# Changing a nanobody against MLP-like protein 31

The target is MLP-like protein 31 from Malvaceae, possibly a single domain of it.

Target sequence: MAQIRKMERQVVIESPADKFYDAFRTKARWIPKMSNGIMTDGKLVQGDWNTVGAIRLWSYVSQGKTEMVKELYESVDDKNKKMVFKMVEGQVLSYYKSWRTVFNIMPFGQGSLVKWSMEFEKQNDDIPDPVEYADFLVTLAKNIDAYLLNV

Starting nanobody, numbered sequentially along the chain: QVQLVETGGGLVQAGGSLRLSCAASGNIFRIYSMGWYRQAPGKQRELVAAIIESGRTIYADSVQGRFTISRDNAKNAVYLQMNSLTPEDTAVYFCNALVLTSSPSPIIYDYWGQGTQVTVSS

Co-folded model of the target and the binder:
């Protein structure tokens, strides 16, 4: 029986919401450059970089090891600055039957608030919650923010 | 490896003030942000105020002008001065920090305190 679980992280950042959103919306191919080394490569496997239906192959560092994931750009809502990414292949799927990462950003005070939601099915009940991947997403958001503020 | 300890909660009459403190201890190389969230019964946890590594402060609209966040970098501590309190401010207040530890990973870790109750009576 499939049980979708959710985990959320919130990250306060200084960049304007539109500028930060654009890193994922039109600048996705350069996210590794903005990541301060936690993403080491990004390649287009199918489609176009910034069009729904694209499949991208990301190389990233997790717990001191390089991992890879094929990611489907599944949906976008530009009005609400929300994107959904589905993992379709990679080491993460040896632990999770399914995985979606939901990105959302909004203005908050004089900065912005990033919300990462991870929606996943575990292979079995012994699989721990994906804290390491949540920490990676928090780090990515802060690193992109730092990049946008200082370049 | 990192522990956040909140103090300063309690019961206060409307119009009163409280000062919350939160100190981070443990294996800390750099703090990228610290802040306060709150959760009232039956509601989702919400961001109240944060101070970012640059020193910039950010406030929820509902507390702007009444609450002041500050930090002491030497103590890895953050403070929330809460003035002009109303019953709507009643909640458990949680300290949050985004921290780089001395581990070999370049990962920024998300840490939370246990929470401190703030109750504002009418």
């Amino acid at each position: 029986m499939a049980q979708i679980r959710k985990m959320e992280r919130q990250v306060v950042i200084e960049s304007p919401a539109d500028k930060f959103y654009d890193a994922f919306r039109t600048k996705a191919r350069w996210i590794p450059k903005m990541s301060n080394g936690i993403m080491t490569d990004g390649k287009l496997v199918q489609g176009d970089w910034n069009t729904v239906g694209a499949i991208r192959l990301w190389s990233y560092v997790s717990q001191g090891k390089t991992e890879m994931v094929k990611e489907l750009y599944e949906s976008v809502d530009d009005k609400n600055k929300k994107m959904v990414f589905k993992m379709v292949e990679g080491q993460v799927l040896s632990y999770y039957k399914s995985w979606r990462t939901v990105f959302n950003i909004m203005p908050f005070g004089q900065g912005s608030l990033v919300k990462w939601s991870m929606e996943f099915e575990k292979q079995n009940d012994d699989i721990p919650d994906p804290v390491e991947y949540a920490d990676f997403l928090v780090t990515l958001a802060k690193n992109i923010d730092a990049y946008l503020l200082n370049v | 490896q990192v522990q956040l300890v909140e103090t300063g909660g309690g019961l206060v009459q409307a119009g009163g003030s409280l000062r919350l403190s939160c100190a981070a201890s443990g294996n800390i190389f750099r703090i990228y942000s610290m802040g306060w969230y709150r959760q009232a019964p039956g509601k989702q946890r919400e961001l109240v105020a944060a101070i970012i590594e640059s020193g910039r402060t950010i406030y929820a609209d509902s507390v702007q002008g009444r609450f002041t966040i500050s930090r002491d970098n030497a103590k890895n501590a953050v403070y929330l001065q809460m003035n002009s309190l109303t019953p709507e401010d009643t909640a458990v207040y949680f300290c949050n920090a985004l921290v780089l530890t001395s581990s070999p990973s370049p990962i920024i870790y998300d840490y939370w305190g246990q929470g401190t109750q703030v109750t504002v009576s009418s």

All structures and binding outcomes here are computed predictions, not laboratory measurements.

## S33Y, I107H and I108N

Q: Do S33Y, I107H and I108N compromise recognition of the target?

A: Yes, predicted recognition is severely compromised, and the variant is dropped. In the starting binder, CDR3's I107 rests against the target's helical D135, F136 and T139. Its neighbor I108 touches target T139 and K142, and hydrogen-bonds to T139 through its backbone. S33, in CDR1, has no steady contact.

The variant has no reliable pose. Polar side chains may suit that helix poorly, but the bulky new tyrosine could also be responsible.

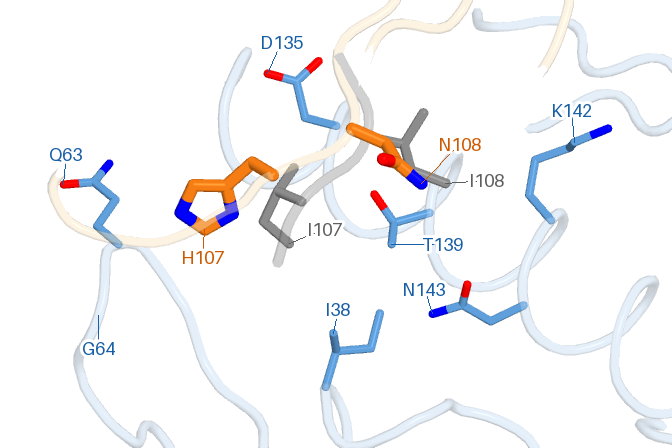
I107H and I108N, laid onto the earlier pose near target I38, D135, T139 and K142, with old side chains gray, new ones orange and target residues blue. Throughout, dashed lines are the polar contacts of just the one model drawn; a bond that most other predictions lack is treated as absent in the text.

## Y109R

Q: Would Y109R be expected to raise or lower binding?

A: Raise it, most likely, and this variant becomes the running best. The CDR3 tyrosine simply leans against target D135, whereas arginine forms a salt bridge with it. A positive charge appears to make better use of this acidic spot than an aromatic ring does.

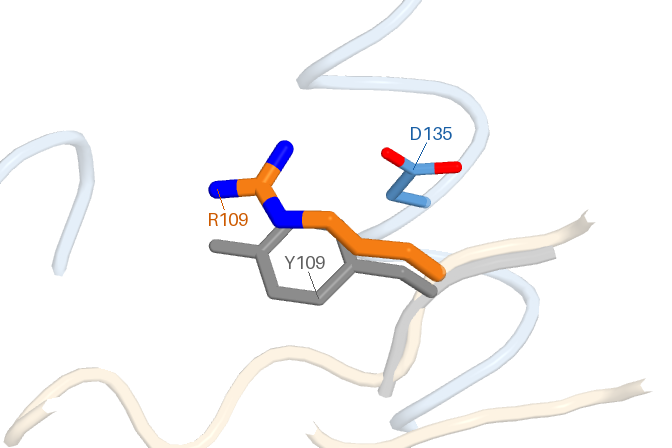
Y109R beside target D135.

## I108L

Q: Following I108L, how does the binder compare with the running best?

A: It is predicted to bind better, so the change stays. Leucine keeps the backbone hydrogen bond to target T139 and the contact with K142, though it no longer presses against T139.

Elsewhere, the binder's Y32 gains a hydrogen bond to the backbone of target V12 and a contact with K142. Binder L98 reaches target V11, while binder L47 loses V12. Leucine is as hydrophobic as isoleucine but branches farther from the backbone, which may let the binder settle differently.

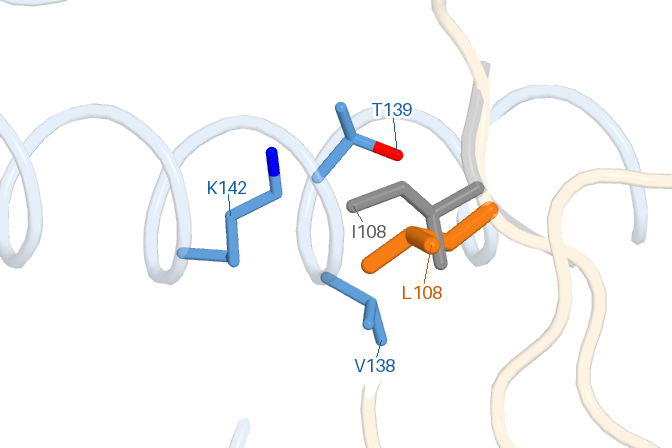
I108L with target V138, T139 and K142.

## Y32Q

Q: Y32Q: keep or toss, binding-wise?

A: Toss; predicted binding is far worse. The CDR1 tyrosine spans two parts of the target, hydrogen-bonding to the strand backbone at V12 and lying against the helix at K142. With glutamine, no dependable pose emerges. Glutamine can form hydrogen bonds too, so the missing ingredient may be the ring's flat, rigid surface.

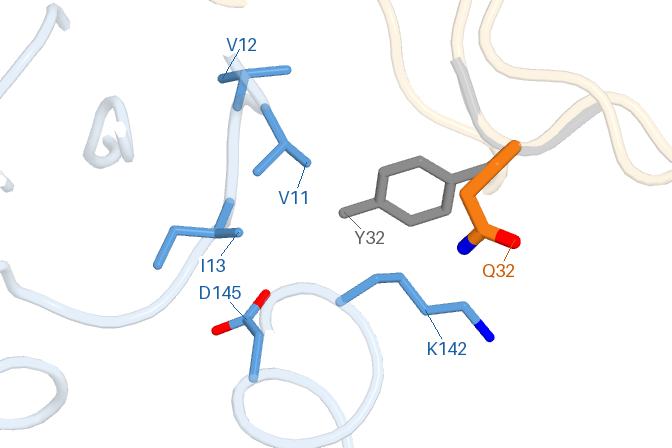
Y32Q, laid onto the earlier pose near target V12 and K142.

## Y32N, R56T and R109M

Q: Do Y32N, R56T and R109M compromise recognition?

A: Yes, the modelled loss is large, and none is kept. Asparagine removes the binder's ring at 32. Threonine replaces CDR2's R56, which in the running best forms a salt bridge with target E14, and methionine removes the charge facing target D135. The variant finds no convincing placement, and any of these losses could contribute.

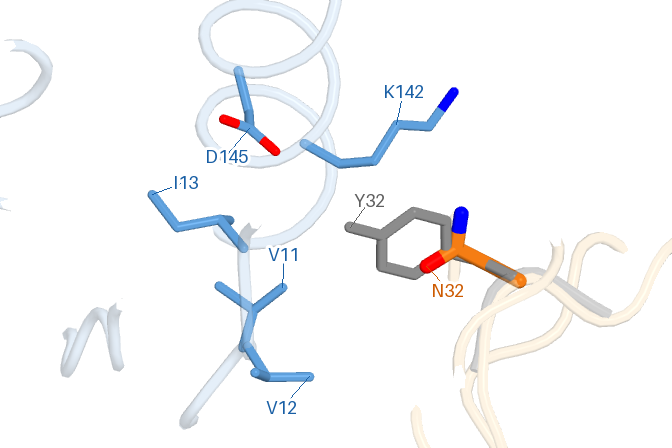
Y32N, laid onto the earlier pose near target V12 and K142.

## S54I, L108Y and R109P

Q: Would S54I, L108Y and R109P be expected to raise or lower binding?

A: Lower it, most likely by a lot, so the running best stands. Isoleucine lacks the hydroxyl with which CDR2's S54 hydrogen-bonds to target E14. Tyrosine puts a larger group where binder L108 meets the helix, and proline both removes the salt bridge to target D135 and constrains the CDR3 backbone. With no trustworthy pose, these effects cannot be separated.

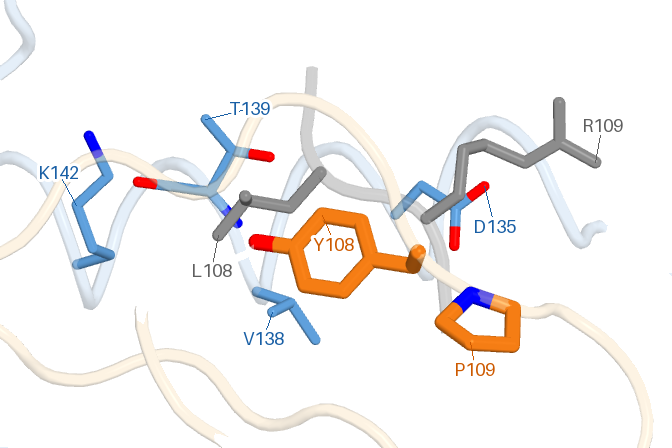
L108Y and R109P, laid onto the earlier pose near target D135, V138, T139 and K142.

## R109W

Q: Following R109W, how does the binder compare with the running best?

A: It is predicted to bind far worse, and arginine stays. Tryptophan cannot form the salt bridge with target D135, and the variant has no well-defined pose. Charge is probably only part of the explanation, since the starting binder docks with a neutral tyrosine here. The larger double ring may also be hard to accommodate.

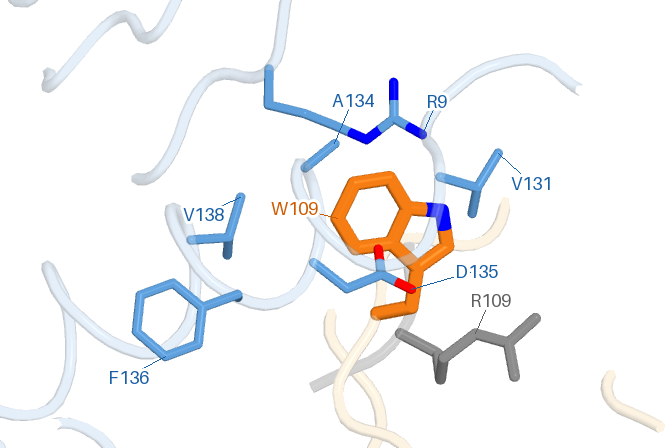
R109W, laid onto the earlier pose near target R9, A134, D135 and V138.

## I31V

Q: I31V: keep or toss, binding-wise?

A: Keep; predicted binding improves, making this the running best. Neither isoleucine nor the smaller valine at this CDR1 position touches the target steadily. The only difference at the interface is that binder P106 loses target I38, so the contacts do not explain the gain.

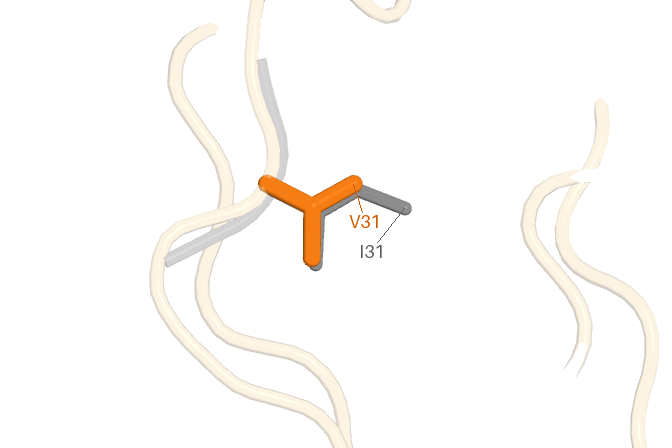
I31V, with no target residue close enough to be drawn.

## S54I, Y59L and D110W

Q: Do S54I, Y59L and D110W compromise recognition?

A: Yes, predicted recognition suffers badly, and the variant is discarded. Binder S54 again gives up its hydroxyl beside target E14, while CDR2's Y59 only grazes target F108 and G109 to begin with. Tryptophan replaces CDR3's D110, the salt-bridge partner of target R9.

No credible pose results. Trading that charge for a bulky ring is a plausible cause, but it is not tested alone.

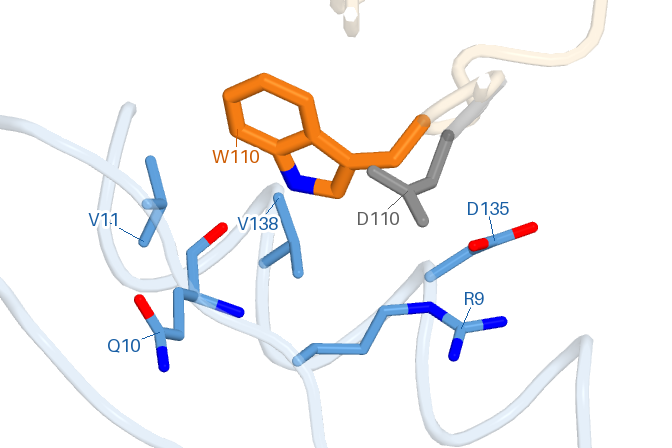
D110W, laid onto the earlier pose near target R9, Q10 and V11.

## Y32H, I52L and V99I

Q: Would Y32H, I52L and V99I be expected to raise or lower binding?

A: Neither; they would likely leave it about the same, and are not carried forward. The binder's H32 still lies against target K142 but loses the hydrogen bond to V12. In CDR2, L52 keeps target V12 and E14 while letting go of I13. CDR3 position 99 makes no steady contact either way.

Small gains and losses elsewhere may balance out. Histidine's acceptability here fits the idea that a ring at 32 matters more than that hydrogen bond.

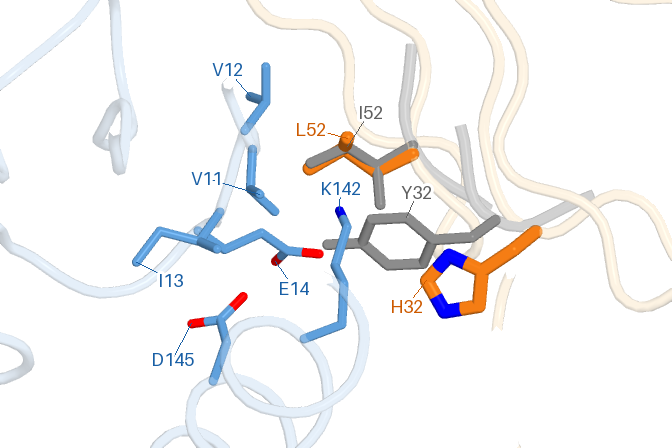
I52L and Y32H near target V12, I13, E14 and K142.

## Y32H, S33D and P104Y

Q: Following Y32H, S33D and P104Y, how does the binder compare with the running best?

A: It is predicted to bind better, and all three changes are carried forward. Where binder S33 had no steady partner, D33 forms a salt bridge with target K142. H32 now only brushes that lysine and lacks the bond to V12. CDR3 position 104 has no steady contact before or after.

Binder L47, L98 and P106 regain target V12, K142 and I38 respectively. Meanwhile binder I52 loses V12, L98 loses V11, and S54 loses its bond to E14. The new charge pair is an appealing explanation, though this variant does not isolate it.

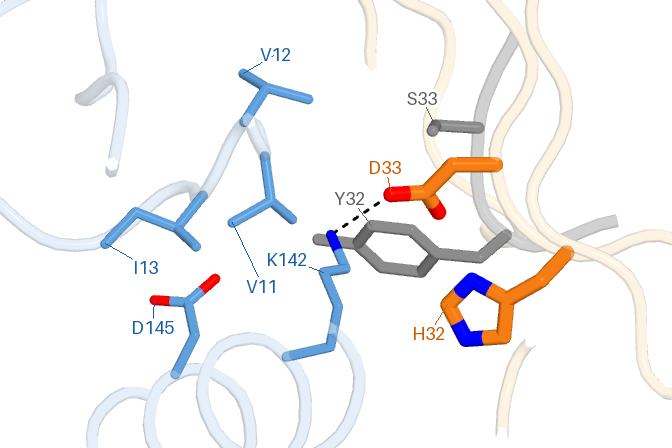
Y32H and S33D near target V12 and K142.

## I58S, I107R and R109W

Q: I58S, I107R and R109W: keep or toss, binding-wise?

A: Toss; computed binding is much worse. The binder shifts on the target. In CDR2, the small, polar S58 keeps target F108 but loses V12, as do binder L47 and A50. R107 leaves the isoleucine's patch on target D135, F136 and T139 for V131, and W109 lies against target R9 instead of pairing with D135.

New contacts, including binder V99 with target V138 and K142, apparently do not compensate. R109W is harmful alone in an earlier variant, so the cost of the other changes is unclear.

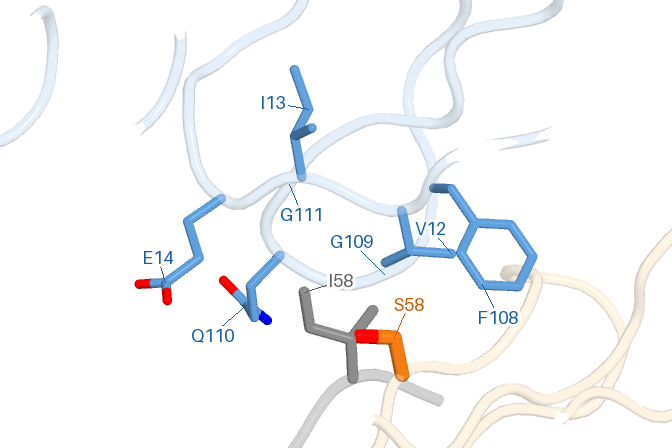
I58S near target V12 and F108.

## D33G

Q: Does D33G compromise recognition?

A: Yes, predicted recognition falls sharply, and aspartate stays. Glycine loses the salt bridge to target K142, and binder A50 loses target V12. Binder S54 and R56 recover contacts with target E14 and Q110, but these seem insufficient. This single change shows that D33 matters in the running best, probably through its charge, although glycine may also loosen the backbone.

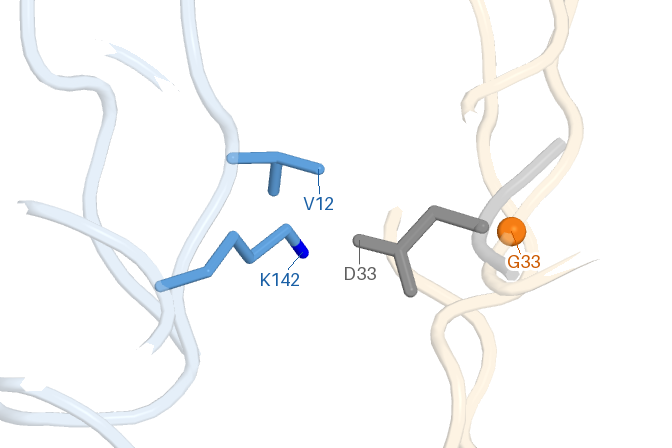
D33G near target V12 and K142.

## D33T, A50V and P106S

Q: Would D33T, A50V and P106S be expected to raise or lower binding?

A: Lower it, most likely, so none is adopted. The binder's T33 offers target K142 a hydrogen bond in place of a salt bridge. CDR2's V50 touches target V12 just as alanine does. In CDR3, S106 only skims target I38 and T139, whereas proline sits against I38, and L98 loses target K142.

The decline is milder than with D33G, perhaps because threonine still engages the lysine, but the accompanying changes blur that comparison.

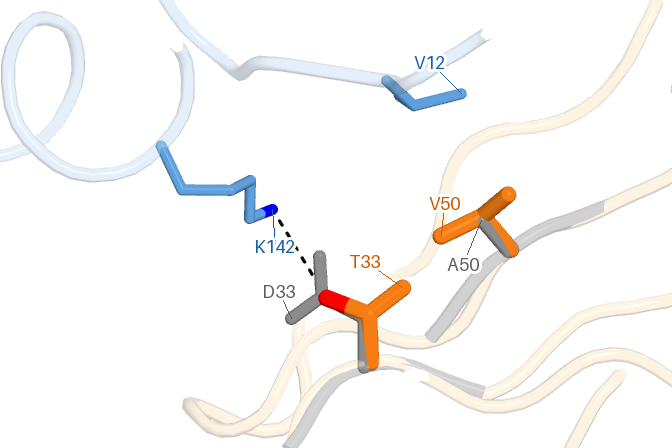
D33T and A50V near target V12 and K142.

## T57A

Q: Following T57A, how does the binder compare with the running best?

A: It is predicted to bind comparably, and the running best is unchanged. The CDR2 threonine has only a glancing contact with target Q110, and alanine has no steady one, so there seems little to lose.

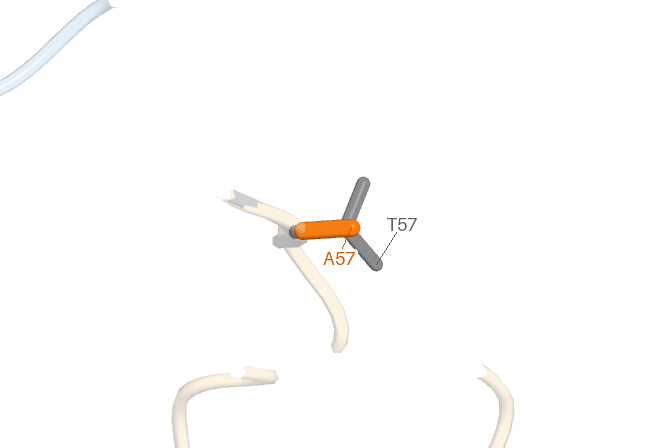
T57A, with no target residue close enough to be drawn.

## The final design

The best design overall carries I31V, Y32H, S33D, P104Y, I108L and Y109R. It is predicted to bind far better than the starting nanobody, with a confidently modelled interface.

Final sequence: QVQLVETGGGLVQAGGSLRLSCAASGNIFRVHDMGWYRQAPGKQRELVAAIIESGRTIYADSVQGRFTISRDNAKNAVYLQMNSLTPEDTAVYFCNALVLTSSYSPILRDYWGQGTQVTVSS

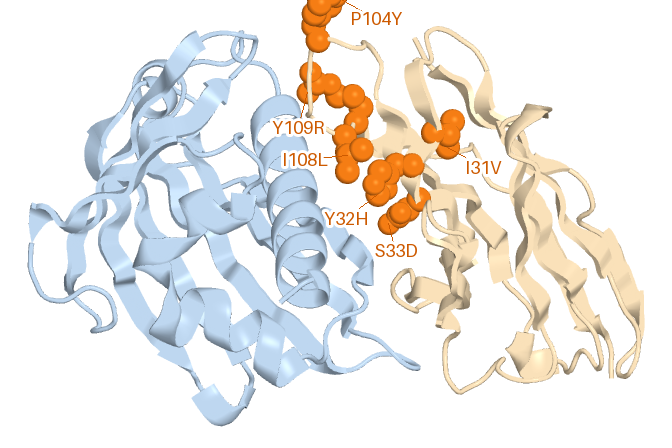
The whole final complex, with the target pale blue, the binder pale orange and side chains that differ from the start as orange spheres.

## What this target wants from a binder

The predictions favor matched charges. Binder D33 pairs with target K142 and binder R109 with target D135, both supported by single changes. Binder R56 and D110 pair with target E14 and R9, though neither is tested alone.

They also favor keeping the hydrophobic contacts. Binder L98, I107 and L108 cover the target's helical surface from D135 to K142, with the backbone of L108 bonded to T139, while P106 meets target I38. Across the strand and loop, binder L47, A50, I58 and A60 cover target V12 and F108, and Y37 and I52 meet target Q10 and E14. At binder position 32, a ring appears preferable, and valine is favored at 31 for reasons the contacts do not reveal.

The clearest things to avoid in the binder are glutamine at 32, glycine at 33 and tryptophan at 109. Polar replacements at 58, 107 and 108, and loss of the charges at 56 and 110, also look risky, but that evidence comes only from combined changes.